# Reading a minibinder's interface with a phospholipase/carboxylesterase domain

The target is a phospholipase/carboxylesterase/thioesterase domain-containing protein from Phycisphaerae: MNTNEPLQYIESPPRDADGSSPPLLVTFHGYGSHMGDLHELRHVLDPRFHVVSAQAPIDLAAAGMPGGWAWFDLLFQPGEGIGYDPEGAARAVDAADAFVRDTAERLGTSADRIYLLGFSQGSMIAHALLLHGAQSPAGVAACSGRMVDEIFAGCTDTDRLSGRRLFVSHGRFDDVIPVECGRSIRDWYARTGIDLDYHEYDMAHGIAPDCLADLGSWCTRCLDD

The starting design is a 92-residue minibinder: SYIGNPPRDALIPARPALRYFEEQGTDDPQVQREVAEFLVKLIEMMVRHGILTAEEAEALKALLENPSKERVEEVIAELFQKIAEAAARAAQ

Modelled complex:
């Protein structure tokens, strides 16, 4: 993928406008998925959101995953499991950062009305934008992710997190990204000023119905407060 | 509705393992052993998610007890076939 090309996306206007400029929810799907996956959650999340779902830049069809896309490549490391391409991750974060900025500008959305939702690899993108992005989103929901050293280990300035909201979920039986990864994320953010809602669920790698209900309630609280 | 796709989840580790096998040398016995050990773990994950039956998993793991280029390739091909079949069922 050429890093200068804008990301593909789909979008849906709010299902229920409240007479004000709509809040923006930008979604980032997981490895091997596509822009429609998290977009379908709009039917059960707060109806005030203008929802925009980005397509990750790497088409995996040639690699045997037709209809699947990725933010950055994964690497097998014998004895250590699955790693990632750090240059690819950096390029993906830059593309996503530009995408959020351009989308907010196009829609006229102020930074205090921008929300992100990421799952799996997409949650790593959402964390990077929360910590380092040009826009400082009002809230992030990050589901089933892990700490990425380049994003977390070098971050010592957390003042931008004060007053922001973070929802983090993880499945206790996740055999793709172990629940310990979610707990490390919880522990890292607990030392900051962010308003953290951390929850574990009896699920594998995913967003089960009880998790989805809590995510929806969290979104509504963010918009009502 | 919810987000969760076990056949797609199986591809997360499967694809990098295949790439490693192809790039590092399919004729190298050390590479064969490294990939075989990892494939056993992937097979067990696939049983937990109903992508493989216990019987299918035992047959595939038996091939990996004494790995070779041909045996590792056969197991990889079968795993991708089963993932594709499970993905097709989930789409129905």
């Amino acid at each position: 993928m050429n890093t200068n090309e804008p990301l593909q996306y789909i979008e849906s206007p709010p299902r229920d406008a409240d007479g004000s400029s709509p809040p923006l929810l930008v979604t980032f799907h997981g490895y091997g998925s596509h822009m429609g996956d998290l977009h379908e959650l709009r039917h059960v999340l707060d109806p005030r959101f203008h929802v925009v779902s980005a397509q990750a830049p790497i088409d995996l069809a040639a690699a045997g995953m037709p209809g699947g896309w990725a933010w950055f490549d994964l690497l097998f490391q014998p004895g250590e499991g699955i790693g990632y391409d750090p240059e690819g991750a950096a390029r993906a974060v830059d593309a996503a950062d530009a995408f959020v900025r351009d989308t907010a500008e196009r829609l006229g959305t102020s930074a205090d009305r921008i929300y992100l939702l990421g799952f799996s690899q997409g949650s790593m993108i959402a964390h990077a934008l929360l910590l380092h992005g040009a826009q400082s989103p009002a809230g992030v929901a990050a589901c089933s992710g892990r700490m990425v050293d380049e994003i977390f280990a070098g971050c010592t300035d957390t003042d931008r997190l004060s007053g922001r909201r973070l929802f983090v979920s993880h499945g206790r039986f996740d055999d793709v990204i172990p629940v310990e990864c979610g707990r490390s994320i919880r522990d890292w953010y607990a030392r900051t000023g962010i308003d953290l809602d951390y929850h574990e669920y009896d699920m594998a790698h995913g967003i089960a119905p009880d998790c989805l209900a809590d995510l929806g309630s969290w979104c509504t609280r963010c918009l009502d407060d | 509705s919810y987000i969760g796709n076990p056949p797609r989840d199986a591809l997360i580790p499967a694809r990098p393992a295949l790439r490693y096998f192809e790039e590092q040398g399919t004729d190298d016995p050390q590479v064969q052993r490294e990939v075989a050990e990892f494939l056993v773990k992937l097979i067990e994950m696939m049983v937990r998610h109903g992508i493989l039956t216990a019987e299918e998993a035992e047959a595939l793991k038996a091939l990996l007890e004494n790995p070779s280029k041909e045996r590792v390739e056969e197991v990889i091909a079968e795993l991708f076939q089963k993932i594709a079949e499970a993905a097709a069922r989930a789409a129905q």

The site is built largely from target loops. The binder's N-terminal loop runs along target I207, reaching toward L38, L41 and F119. Binder helix 1 passes target S33, D37 and M65 on its way to the hydrophobic L74, F76 and I82, while helix 2 meets target F76, P78 and D175.

Every structure and every change in binding here is predicted by computation, and none is measured. All mutations are in the binder, and each design is built on the running best and compared with it.

## The N-terminal loop and the two helices

Binder M45, in helix 2, rests against target D175. Does M45F reduce how well the binder holds onto the target?

Prediction: no, the hold becomes firmer, and M45F is carried forward. The phenylalanine keeps D175 and also reaches target V176. Its broad, rigid ring probably covers this surface better than a flexible methionine, even though binder D9 loses target H205 and binder I12 loses V176.

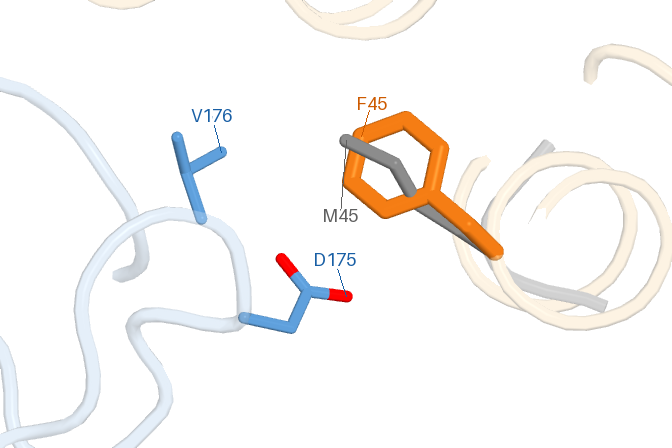
M45F beside target D175 and V176, with the old side chain in gray, the new one in orange and the target's residues in blue. Dashes in these pictures mark polar contacts in a single prediction; the description keeps to bonds found in a majority of the models.

Binder S1 only grazes target L41, I207 and L212, while R15 lies against target A63 and M65 and hydrogen-bonds to the A63 backbone. How would you characterise the impact of S1W+R15Y on the bound state?

Prediction: the bound state is essentially unaltered, so the running best stays. W1 spreads over target E40, H43, V44 and L212. Y15 lies along target A63, G64 and M65, bonding to the backbone of the last two. These added contacts bring no evident gain.

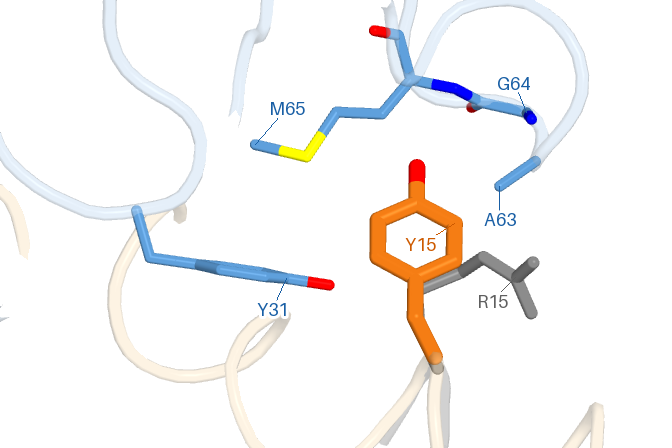
R15Y with target Y31, A63, G64 and M65.

Binder L11, in helix 1, leans on target M65. What's the verdict on L11I?

Prediction: unfavourable, with weaker binding, and the leucine stays. I11 still touches M65, but binder I3 loses target D37, L38 and F119. Isoleucine branches close to the backbone and suits helices less well than leucine, so it may shift how the neighbouring loop sits.

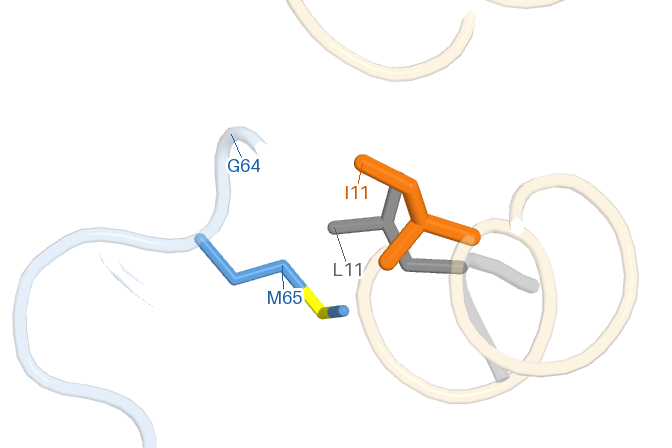
L11I with target G64 and M65.

Binder I3 nestles among target D37, L38, L41, F119 and I207. Binder R8 lies against target G32 and S33, with a hydrogen bond to S33 and a salt bridge to D37. Is the I3Y+R8S variant a poorer binder than the running best?

Prediction: yes, far poorer, and it is dropped. No reliable bound arrangement emerges, so there are no new contacts to read. Tyrosine may be too large for the pocket, and serine cannot replace the salt bridge, but the two effects cannot be separated.

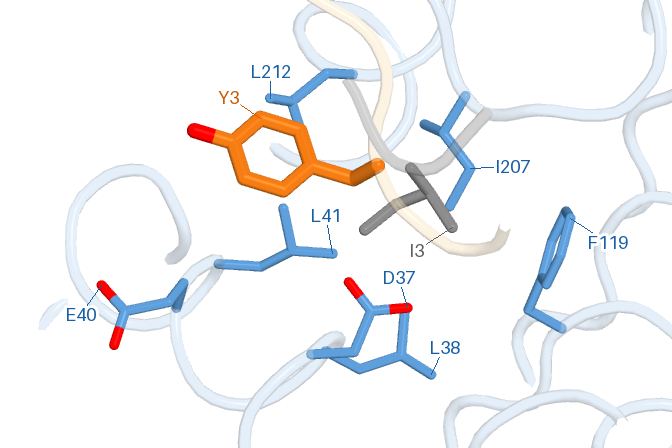
I3Y with target D37, L38, L41, F119 and I207.

Binder Y2 now rests on target A208 and P209, and P13 touches target I82. Does Y2V+P13F loosen the binder's hold?

Prediction: no, the hold is firmer, and both mutations are kept. V2 sits against target P209 and L212 and makes a backbone hydrogen bond with I207. F13 spans target I82 and V176. Elsewhere, binder R19 gains a salt bridge to target D73, and A17 loses target F76. A better-seated loop and wider hydrophobic cover are both plausible reasons.

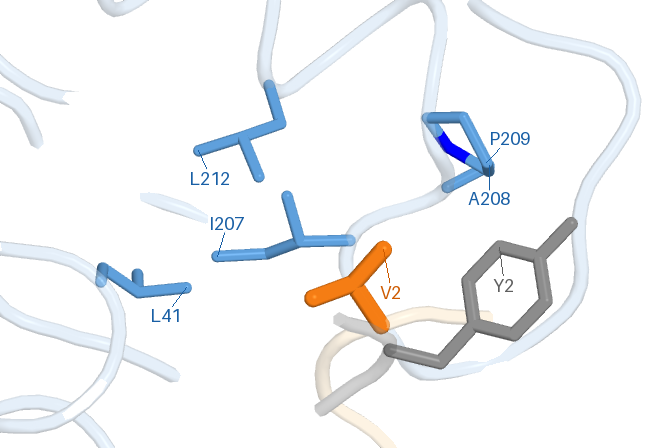
Y2V with target I207, A208, P209 and L212.

## The middle of helix 1

In this running best, binder R15 touches target A63 and forms a salt bridge with D73. Binder P16 lies against target L74, L75, F76 and I82. What does R15M+P16S do to the bound state?

Prediction: it is about as stable as before, and the pair is set aside. M15 only brushes target A63 and G64, and S16 hardly reaches F76 and I82. Binder I12 trades target L74 for M65. The contacts do not explain why so much can be lost at so little cost.

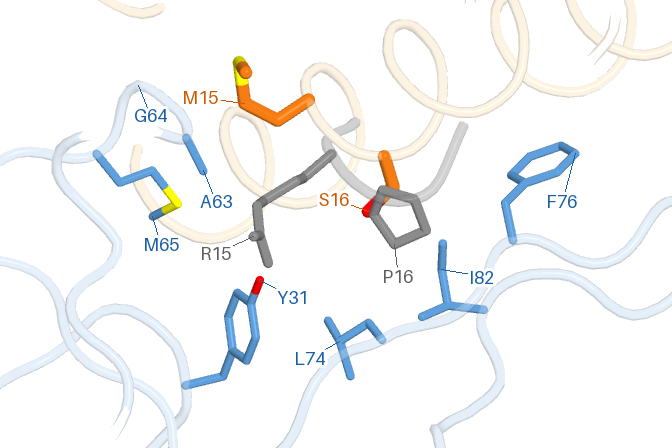
R15M+P16S with target A63, G64, L74, F76 and I82.

Take binder R15 alone, with the same contacts to target A63 and D73. What's the verdict on R15Q?

Prediction: neutral, with binding about unchanged, so arginine stays. Q15 touches A63 and hydrogen-bonds to its backbone. The salt bridge seems dispensable, perhaps because water competes for the charges.

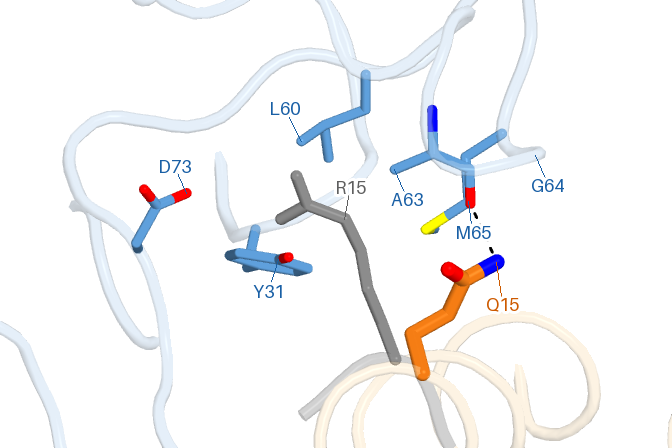
R15Q with target A63, G64, M65 and D73.

Binder P16 still meets target L74, L75, F76 and I82, whereas N66, in a loop, has no lasting contact with the target. Is P16Q+N66D a poorer binder than the running best?

Prediction: no, it is a better binder, and both mutations go forward. Q16 rests on target L74 and F76, and D66 makes no steady contact either. Binder R15 moves from target A63 to G64 and A17 regains F76, while I12 loses target L74 and F38 loses I82. Replacing proline with a side chain longer than serine may ease the helix while preserving packing, though N66D could contribute indirectly.

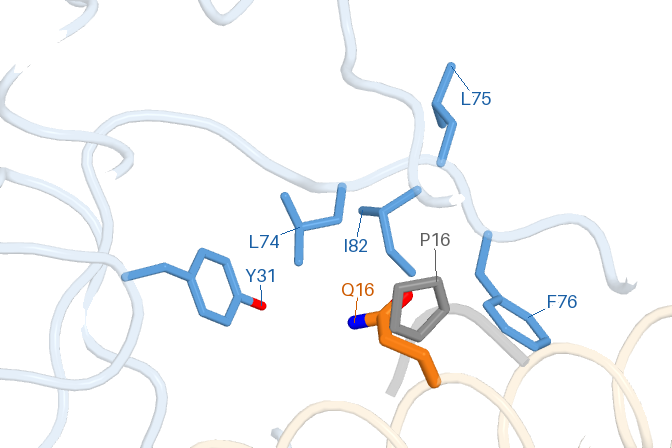
P16Q with target L74, L75, F76 and I82.

## Around target S33 and D37

Binder R8 engages target G32, S33 and D37, and L11 rests on target M65. Does R8K+L11D reduce the binder's hold?

Prediction: no, the hold is largely unaffected, and the running best stands. K8 touches G32 and bonds to its backbone, without the S33 bond or D37 salt bridge. D11 scarcely reaches M65, but binder I12 now does, which may compensate.

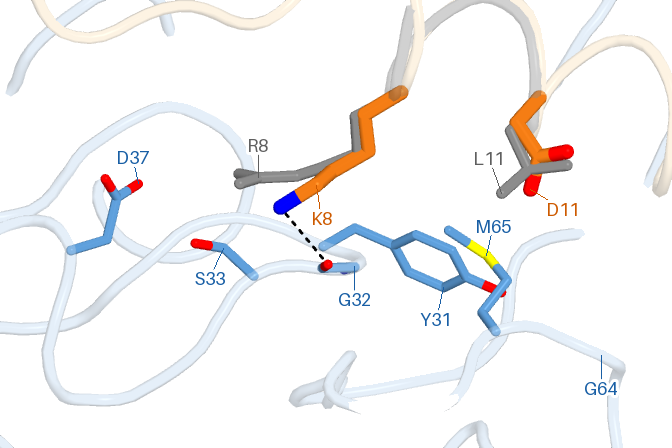
R8K+L11D with target G32, S33, D37 and M65.

Binder I3 occupies the pocket of target D37, L38, L41, F119 and I207, with a backbone hydrogen bond to I207. How does I3V affect the bound state?

Prediction: it is much the same, so isoleucine remains. V3 gives up D37, and binder E34 loses target P78. Valine keeps the pocket's hydrophobic contacts and the backbone bond, which are probably what matters here.

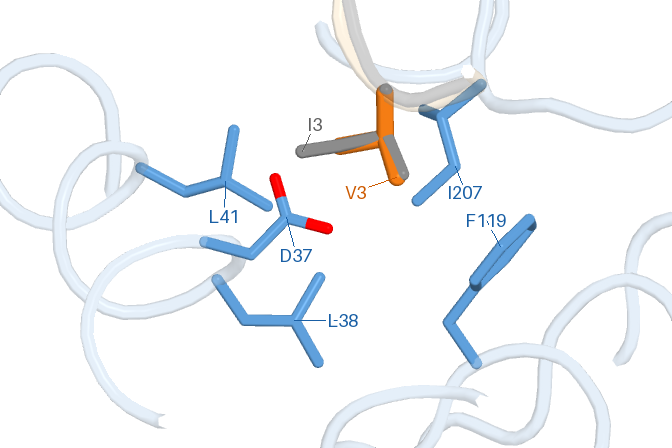
I3V with target D37, L38, L41, F119 and I207.

Binder R8 has its contacts with target G32, S33 and D37, and the small A17 sits against target F76. What's the verdict on R8K+A17K?

Prediction: strongly unfavourable, with much weaker binding, and the pair is dropped. The model finds no dependable placement for the binder. Since R8K is tolerated alongside L11D, suspicion falls on a long, charged lysine crowding F76, although A17K is not tested alone.

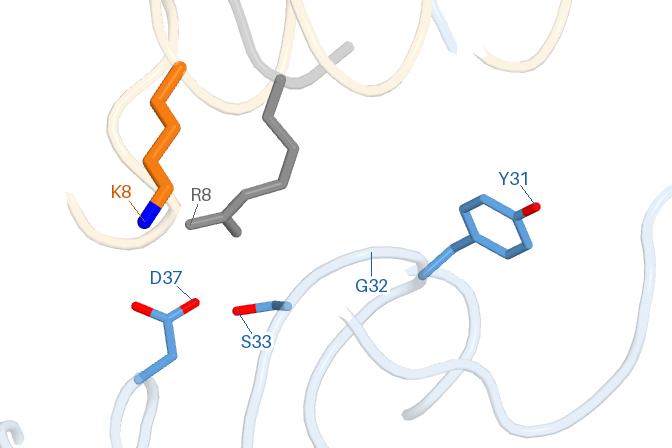
R8K with target G32, S33 and D37.

## Around target L74 and F76

Binder Q16 lies on target L74 and F76, and binder F38, in helix 2, also touches F76. Is Q16L+F38Y a poorer binder than the running best?

Prediction: no, a roughly equivalent one, and it is not adopted. L16 meets target L74 and I82, and Y38 meets F76 and I82. Binder I12 gains target M65, while A17 loses F76. Packing seems to be redistributed without being improved.

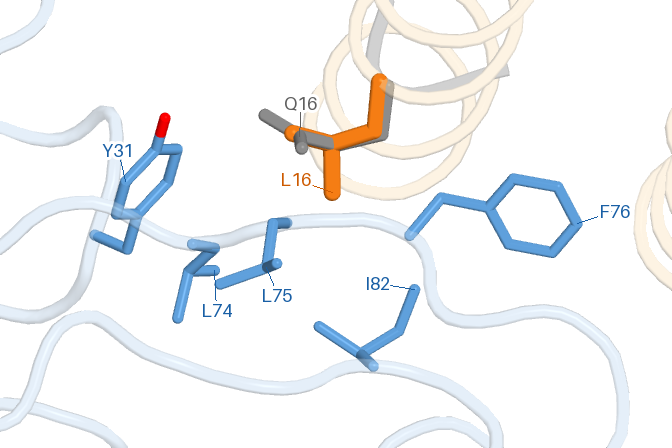
Q16L with target L74, F76 and I82.

Binder R15 lies along target G64 and M65, bonding to the G64 backbone, and Q16 rests on target L74 and F76. Does R15P+Q16K weaken the hold?

Prediction: yes, the hold is greatly reduced, and both are discarded. P15 just skims target A63. K16 touches target L74, bonds to its backbone and forms a salt bridge with D73, but binder F13 loses target V176. Proline may distort the helix, and lysine may suit the hydrophobic patch poorly despite its new bonds.

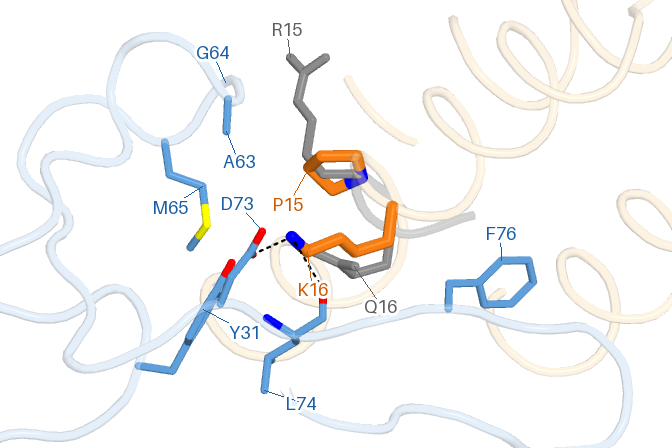
R15P+Q16K with target A63, G64, M65, D73 and L74.

Now consider binder Q16 alone, against target L74 and F76. How would you characterise the impact of Q16I on the bound state?

Prediction: it is practically unaltered, and glutamine stays. I16 touches target I82 instead. Binder F38 gains I82 and I12 gains target M65, while A17 loses F76. Glutamine's amide therefore appears to be inessential.

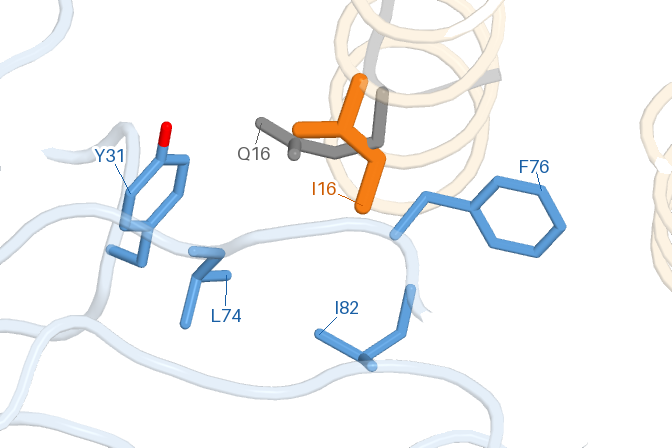
Q16I with target L74, F76 and I82.

Again binder R15 meets target G64 and M65, and Q16 meets target L74 and F76. What's the verdict on R15Q+Q16R?

Prediction: unfavourable, with weaker binding, so neither is kept. Q15 bonds to the backbone of target A63 and G64 and touches M65. R16 bonds to target Y31 and lies on L74 and I82. Binder I12 gains M65, but R8 loses its salt bridge to target D37. R15Q is neutral on an earlier running best, which suggests that a long, positive side chain at 16 is the trouble.

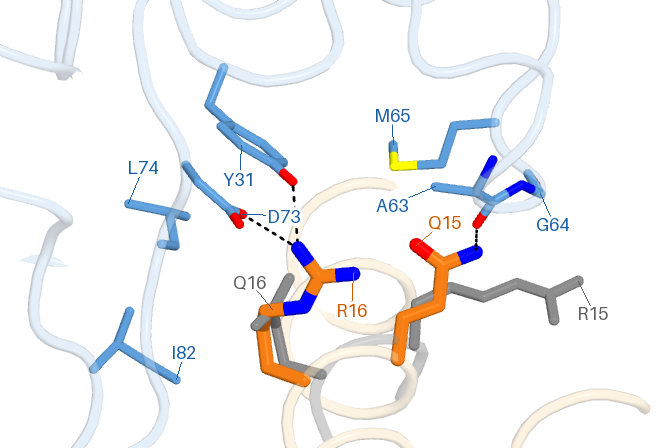
R15Q+Q16R with target Y31, A63, G64, M65, L74 and I82.

## Around target M65, D175 and V176

Binder L11 touches target M65, and R48 lies against target D175 in a salt bridge. Is L11K+R48Y a poorer binder than the running best?

Prediction: yes, a poorer binder, and it is set aside. K11 keeps M65 and bonds to the backbone of target G64, while binder R15 shifts its bond to target A63. Y48 makes only glancing contact with target F173 and D175. Binder F45 loses target V176, and A17 loses F76. The missing salt bridge is a plausible cause, but L11K may share the cost.

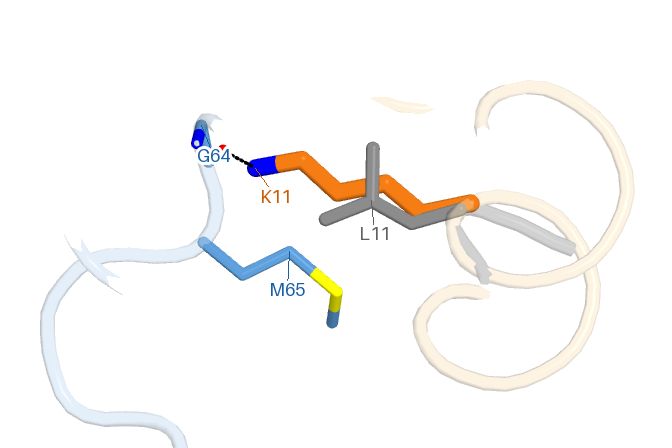
L11K with target G64 and M65.

Binder G4 lightly brushes target H205 and G206, and F13 spans target I82 and V176. Does G4S+F13Y reduce the binder's hold?

Prediction: yes, the hold is reduced, and the running best stays. S4 brushes the same residues, while Y13 keeps I82 but loses V176. The hydroxyl may fit poorly between hydrophobic side chains, or the loop may need glycine's flexibility.

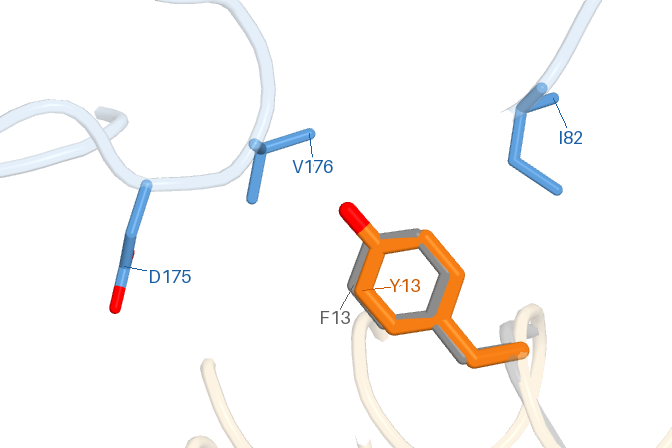
F13Y with target I82, D175 and V176.

## What this target wants from a binder

The best design overall carries Y2V+P13F+P16Q+M45F+N66D. It is predicted to bind far better than the start, with a confidently modelled interface.

Its sequence is: SVIGNPPRDALIFARQALRYFEEQGTDDPQVQREVAEFLVKLIEFMVRHGILTAEEAEALKALLEDPSKERVEEVIAELFQKIAEAAARAAQ

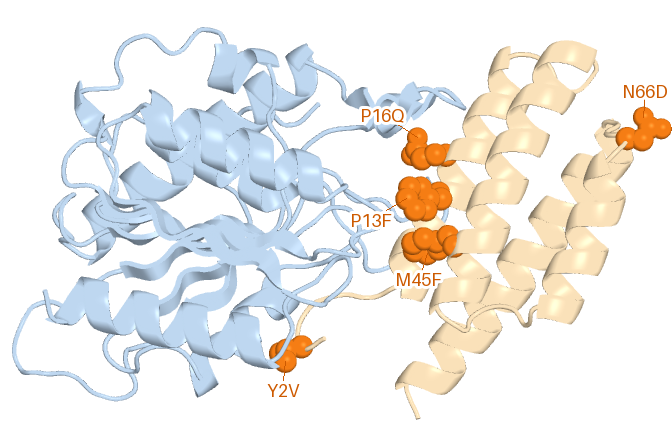
The whole final complex, with the target in pale blue, the binder in pale orange and the side chains that differ from the start as orange spheres.

In the binder's N-terminal loop, the predictions favor compact hydrophobic residues: valine at 2 and isoleucine or valine at 3, with the backbone bonded to target I207. They also favor hydrophobic cover of target V176 and I82, supplied by phenylalanines at binder 45 and 13. Only M45F shows its predicted benefit in isolation.

Around target L74 and F76, they favor an uncharged, medium-sized residue at binder 16 and a small one at 17, with binder Y20 and F38 also covering F76. Binder R48 and H49 provide polar partners for target D175, and R8 does so for S33 and D37, although lysine can serve at 8 alongside L11D. Position 15 tolerates varied side chains.

The predictions argue against isoleucine at binder 11. With less certainty, since these come in pairs, they argue against a bulky ring at 3, serine at 4 or 8, lysine at 11, tyrosine at 13 or 48, proline at 15, and long, positive side chains at 16 or 17.